The surface this binder covers combines one face of a helix with neighbouring loops on a glutaredoxin domain-containing protein from an Acidobacteriota bacterium. The binder is an antibody Fv, numbered sequentially along each chain. Residues labelled heavy-chain or light-chain are the antibody's, and their contact partners are the target's. Every structure and every change in binding described here is computed, not measured.

Target: MVKLIFYTRQNCHLCAVAKAVVRELQQYHDFQVEIRNVDDHPDWIRAYGDEVPVGIIGDRKVFKYRVKEDQLRLAILAS

Starting design: VH: QVQLVQSGAEVKKPGSSVKVSCKASGGSFRKSIISWVRQAPGQGLEWMGGILVVEDETNYAQKFQGRVTITADESTSTAYMELSSLRSEDTAVYYCARLDIYDSQEHFWGQGTLVTVSS VL: DIQMTQSPSSLSASVGDRVTITCRASQSILGYLNWYQQKPGKAPKLLIYAASSLQSGVPSRFSGSGSGTDFTLTISSLQPEDFATYYCQQLYYDISTFGQGTKVEIK

In silico complex, binder last:
């Protein structure tokens, strides 16, 4: 099963919008989402703190800042 | 602390263009969405377009697609809105507004710029 | 572009009245809606963000509720300084939209 790692932050407008798009896509496509708040871990702040929201499938960053539903759908289906 | 200061009022003829500036001070200009909103006399607020500065990504309301251009200059922390092919119905106060992409409470408006289009 | 429809377009009320303004989105915007107050000659002022969160410095008589497509701004006891025009704005989509506004006038 495809797994999307979703890096986010509290009180983050773009993160909230991106999460809503991801959850909408889960209604129609079978994939797992692992949510990581970057503020919970120094390594995550260092890696992704300046570009949240970030989505990763396997080793690939499939979105940052904004998520386009069509682009994410294609990334999930190609995996 | 965050301030948005817009350029001064303008009087334009039909068929010309106008370019309004919006200088931000305070906060992170790069981590913002700068929107342009207009208000004709006695009318409501109308969202024209916006730019996600960090990605240089613009989005325009369908009504203005093809006539509006929004840009940002990070080196001066200034956003611009240019509206072309002006008509009398473009007479309005034009506002810029800044939304911080990481703090929804950080939402600020410029003072507004009156653009008058008359023959 | 999605449509935001406010009701009513105007209303008359007395000091102390409870005022309710509604905003309906043509598609779900989840909870990504702001409410603004605007007085003549002034820029809009943010009252409520994320549908129900009160902006710092805004009196607690203002509240917001709703999610999905239907949203409400409530003023629990109208004060003289609350006579103004109120707007909703959706910020869920890349192309944002405002409601047409609701003018609150003294009765």

Step 1. The start has no reliable modelled pose, so its contacts are unknown. How do heavy-chain I101K in CDR-H3 and light-chain L91Y in CDR-L3 fare?

Result: The pair ranks lower and is dropped. The pose remains uncertain, leaving no contacts to explain why.

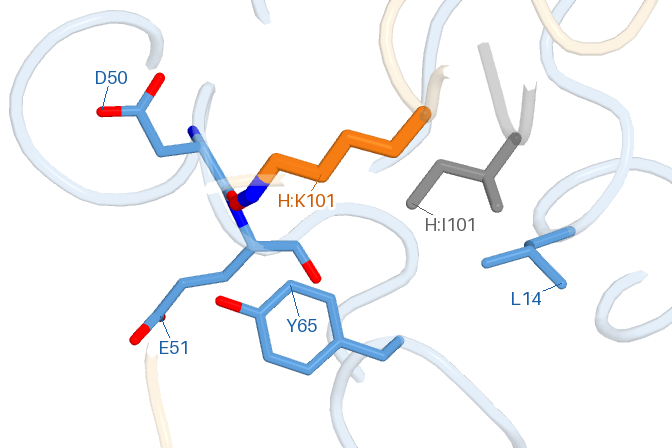
Heavy-chain I101K near target L14, D50, E51 and Y65, with the old side chain gray, the new one orange and target residues blue. These views use one predicted model apiece and draw its polar contacts as dashes; the description keeps to bonds found in a majority of the models.

Step 2. Again without known contacts, what follows from heavy-chain E57D in CDR-H2 and Y102H in CDR-H3?

Result: Predicted affinity increases, making this the running best. In the pose that emerges, heavy-chain D57 forms a salt bridge with R66, while H102 lies against D50 and V52 and hydrogen-bonds to the V52 backbone. Either edit could help anchor the antibody.

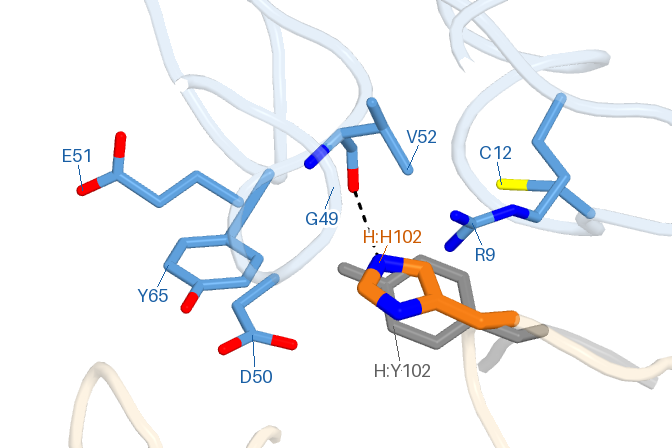
Heavy-chain Y102H with target R9, C12, D50, V52 and Y65.

Step 3. Heavy-chain N59 in CDR-H2 grazes R66, and light-chain L33 in CDR-L1 makes no lasting contact. What do N59K and L33V do?

Result: They score above the running best and are kept. The contacts do not explain this: light-chain V33 stays off the target, and heavy-chain K59 brings a positive charge near the positive R66 and K68.

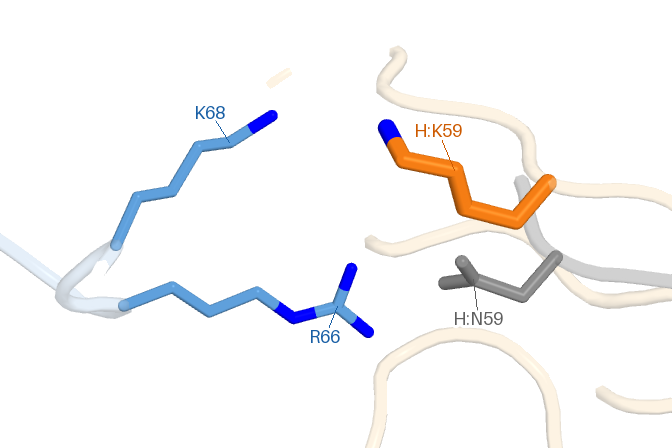
Heavy-chain N59K with target R66 and K68.

Step 4. Heavy-chain V54 in CDR-H2 rests on Y65, and light-chain L30 in CDR-L1 on A20. How do V54N and L30W compare?

Result: They rank far lower. Heavy-chain N54 adds a hydrogen bond to Y65 and light-chain W30 reaches E24, so extra contacts are no guarantee. Burying a polar amide or fitting a bulky ring against the helix may be costly, but the two cannot be separated.

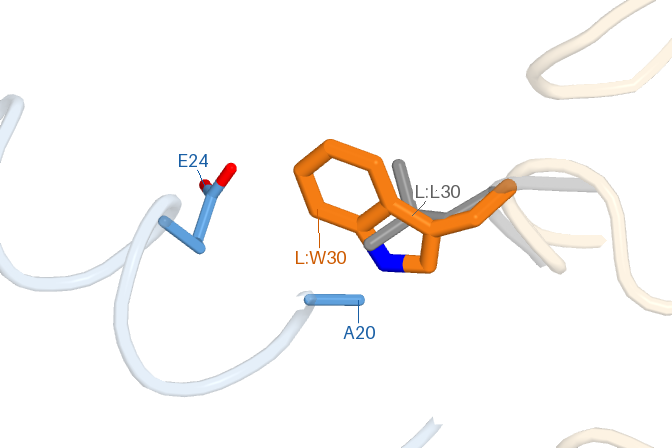
Light-chain L30W with target A20 and E24.

Step 5. Light-chain Y92 in CDR-L3 covers A20 and V21. What is the effect of Y92G?

Result: The edit is predicted to be damaging. Glycine only brushes H13 and V17, and light-chain Y32 loses its hydrogen bond to A16. Removing the ring probably leaves a nonpolar patch of helix uncovered.

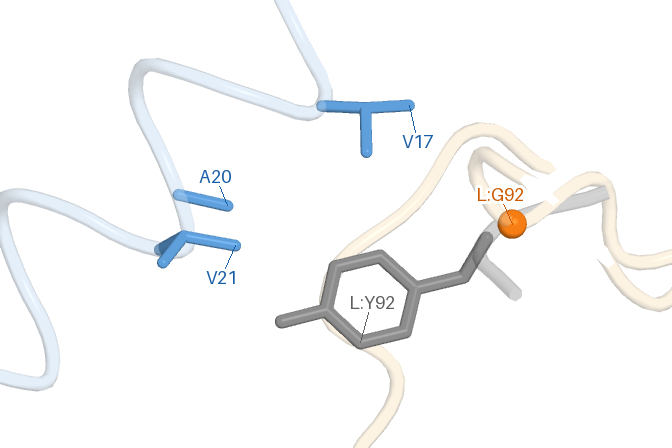
Light-chain Y92G with target V17, A20 and V21.

Step 6. Light-chain Y32 in CDR-L1 touches A16 and V17 and hydrogen-bonds to the A16 backbone. What happens with Y32V?

Result: Predicted affinity increases, and the edit is carried forward. Valine keeps only the V17 contact, but light-chain Y49 gains a hydrogen bond to N11, and light-chain D94 a salt bridge with K68. The smaller side chain may let the surrounding loops settle better.

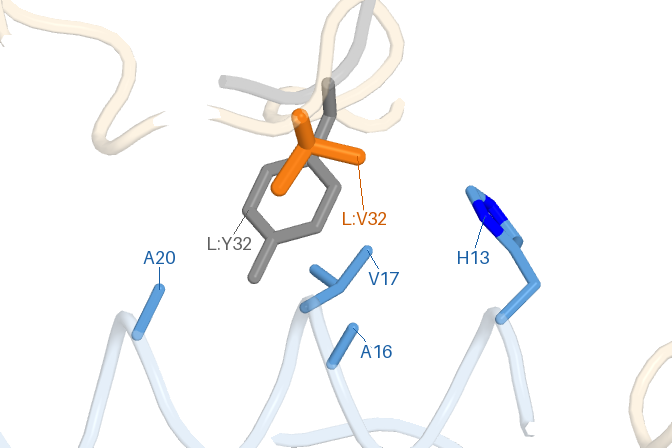
Light-chain Y32V with target H13, A16, V17 and A20.

Step 7. Heavy-chain H102 sits against D50 and V52, bonded to the V52 backbone. How does the reversion H102Y fare?

Result: It scores far below the running best. Tyrosine retains the V52 contacts but trades D50 for C12. Heavy-chain I101 loses its backbone hydrogen bond to L14, and light-chain Y49 its bond to N11. Despite new contacts elsewhere, the longer ring seems to shift CDR-H3 unfavorably, which suggests that histidine contributed in step 2.

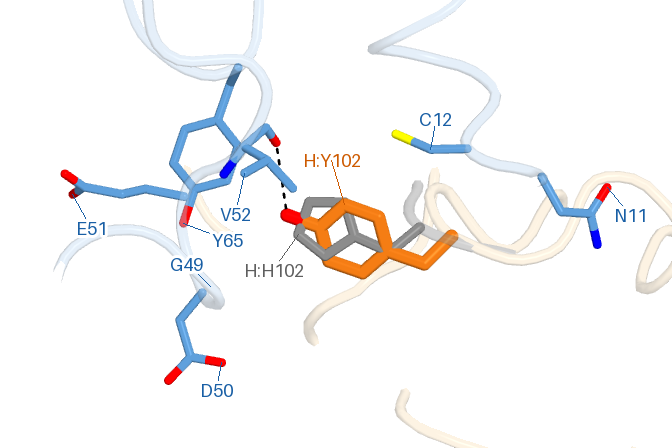
Heavy-chain H102Y with target N11, C12, D50 and V52.

Step 8. Heavy-chain D103 in CDR-H3 hydrogen-bonds to N11, and light-chain Y92 covers A20 and V21. What do the larger side chains of D103E and Y92W bring?

Result: Predicted affinity decreases sharply. Light-chain W92 covers the same residues, but heavy-chain E103 has no lasting contact, and I101 loses its backbone bonds to H13 and L14. Disturbance of CDR-H3 is a plausible cause, though either edit could be responsible.

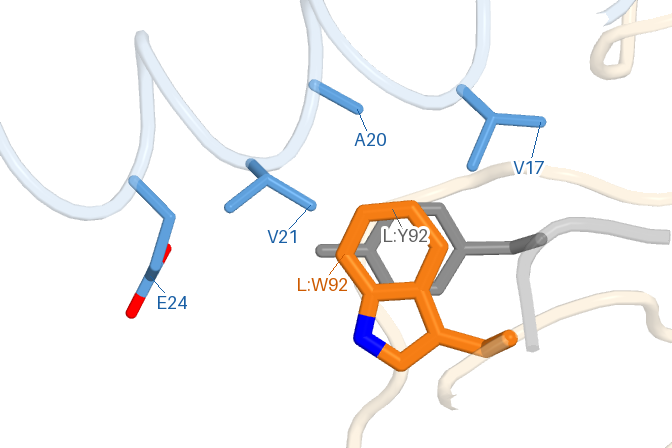
Light-chain Y92W with target V17, A20, V21 and E24.

Step 9. Heavy-chain E55 in CDR-H2 leans on Y65, while H102 engages D50 and V52. What if E55D accompanies H102Y?

Result: This design ranks far lower. Heavy-chain D55 still touches Y65, and Y102 repeats the shift seen in step 7. Since H102Y alone causes a large predicted loss, little can be concluded about E55D.

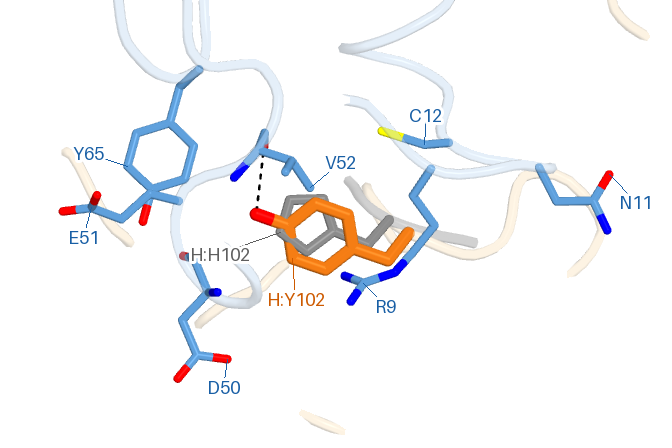
Heavy-chain H102Y with target N11, C12, D50, V52 and Y65.

Step 10. Heavy-chain L99 in CDR-H3 contacts H13. How does L99Y compare?

Result: It scores below the running best. Tyrosine makes no persistent target contact, perhaps because its rigid ring cannot occupy the space where leucine meets H13.

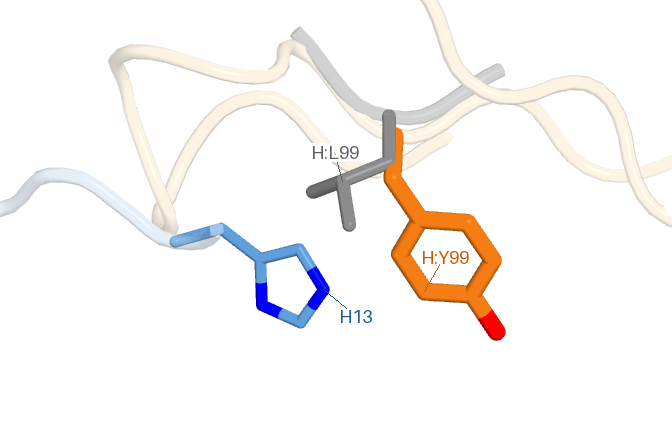
Heavy-chain L99Y with target H13.

Step 11. Heavy-chain K31 in CDR-H1 touches D50. Light-chain D94 in CDR-L3 lies against R66 and forms salt bridges with R66 and K68. What comes of K31R and D94R?

Result: Together they are predicted to be damaging. Heavy-chain R31 leaves the target, D103 loses its bond to N11, and light-chain R94 places a positive charge against R66. Repulsion may contribute, but so may the lost contacts.

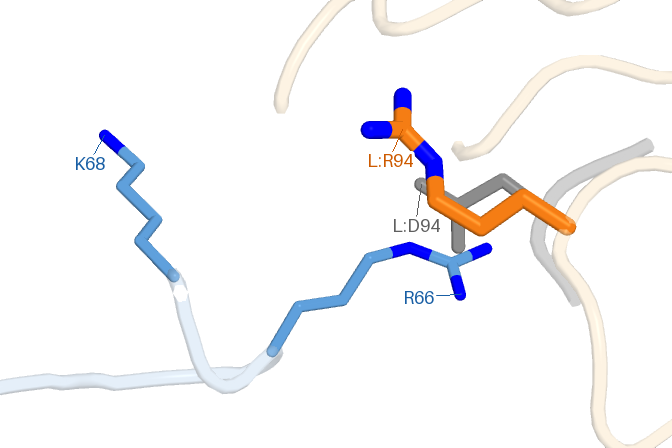
Light-chain D94R with target R66 and K68.

Step 12. With heavy-chain E55 on Y65 and light-chain D94 paired with R66 and K68, how do E55Y and D94Q fare?

Result: They score far below the running best. Heavy-chain Y55 still touches Y65 and light-chain Q94 still touches R66, but both salt bridges go, as does the bond from heavy-chain D103 to N11. Glutamine may offer little in return, although its effect cannot be separated from that of E55Y.

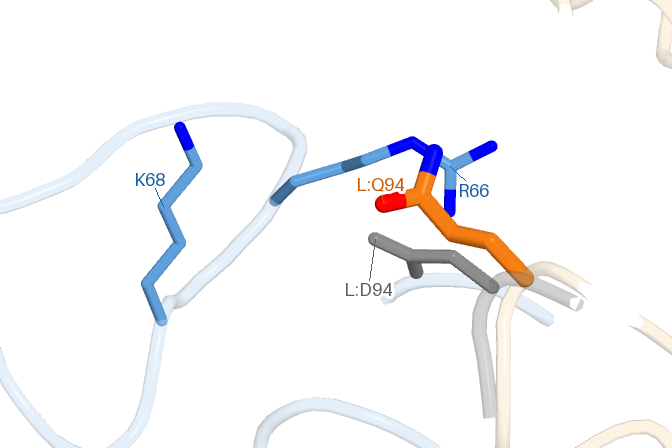
Light-chain D94Q with target R66 and K68.

Step 13. Light-chain D94 still makes its salt bridges with R66 and K68. What does D94W do?

Result: Predicted affinity increases greatly, giving a new running best. Tryptophan lies against R66, where its broad ring could form a cation-π interaction. Light-chain L30 now reaches V21, V32 meets H13, and the Y93 backbone hydrogen-bonds to H13. This closer fit on the helix apparently outweighs the lost salt bridges and some lost heavy-chain contacts, so a negative charge is not required here.

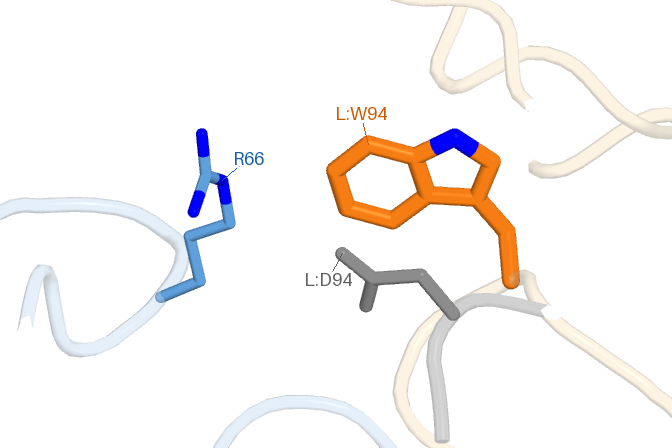
Light-chain D94W with target R66, the old binder being laid onto the new pose.

Step 14. Heavy-chain H102 retains its contacts with D50 and V52. What is the effect of H102W?

Result: The design ranks lower. Tryptophan touches G49, D50 and V52, and heavy-chain D103 regains its bond to N11, but the hydrogen bond to the V52 backbone disappears. As with tyrosine, a larger ring seems to fit this site less well.

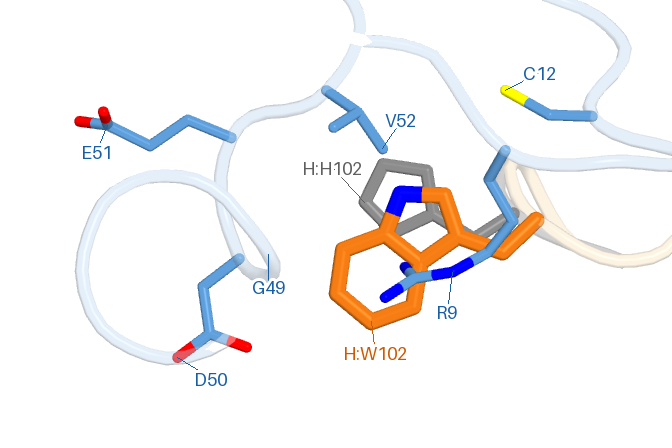
Heavy-chain H102W with target G49, D50 and V52.

Step 15. Heavy-chain H102 engages D50 and V52. Light-chain Y93 in CDR-L3 nestles among L14, V17, A18 and R66, hydrogen-bonding to H13 and the V67 backbone. How do H102Q and Y93F fare?

Result: Predicted affinity decreases. Heavy-chain Q102 bonds to the backbones of D50 and V52, with its packing moved from D50 to C12. Light-chain F93 keeps its packing and adds V21, but lacks the hydroxyl to bond with V67. Losing either that bond or the histidine ring could explain the drop.

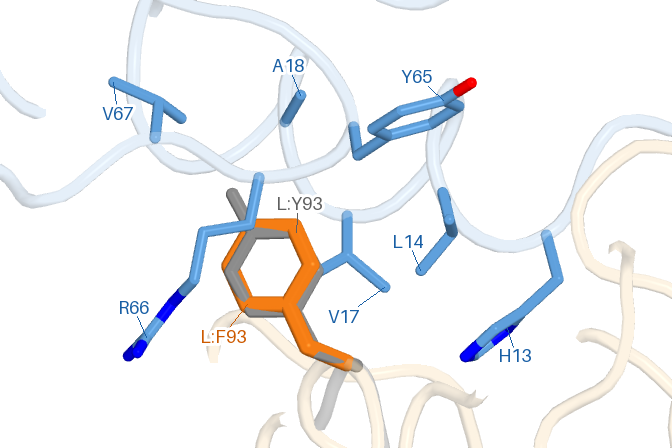
Light-chain Y93F with target L14, V17, A18, R66 and V67.

The best design overall comes from step 13. It carries heavy-chain E57D, N59K and Y102H with light-chain Y32V, L33V and D94W, ranks far higher than the start, and has a confidently predicted interface.

Final design: VH: QVQLVQSGAEVKKPGSSVKVSCKASGGSFRKSIISWVRQAPGQGLEWMGGILVVEDDTKYAQKFQGRVTITADESTSTAYMELSSLRSEDTAVYYCARLDIHDSQEHFWGQGTLVTVSS VL: DIQMTQSPSSLSASVGDRVTITCRASQSILGVVNWYQQKPGKAPKLLIYAASSLQSGVPSRFSGSGSGTDFTLTISSLQPEDFATYYCQQLYYWISTFGQGTKVEIK

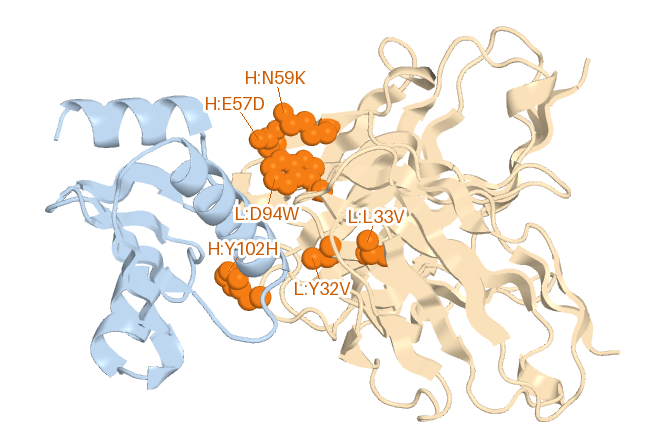
The whole final complex, with the target pale blue, the binder pale orange and side chains that differ from the start as orange spheres.

For this target, the predictions favor covering the helix from H13 to V21 with nonpolar and aromatic side chains: leucine at heavy-chain 99, a compact valine at light-chain 32, and tyrosines at light-chain 92 and 93, the latter also bonding to V67. At D50 and V52 they favor histidine at heavy-chain 102, while nearby I101 and S104 hydrogen-bond to the target backbone at H13 and N11. Heavy-chain L52, V54, E55 and I101 surround Y65, and R66 is best met by tryptophan at light-chain 94, with heavy-chain D57 supplying a salt bridge.

The predictions argue against larger rings at heavy-chain 99 and 102 and against removing the side chain at light-chain 92. Arginine and glutamine at light-chain 94 also look unpromising, though each is tested only alongside another edit.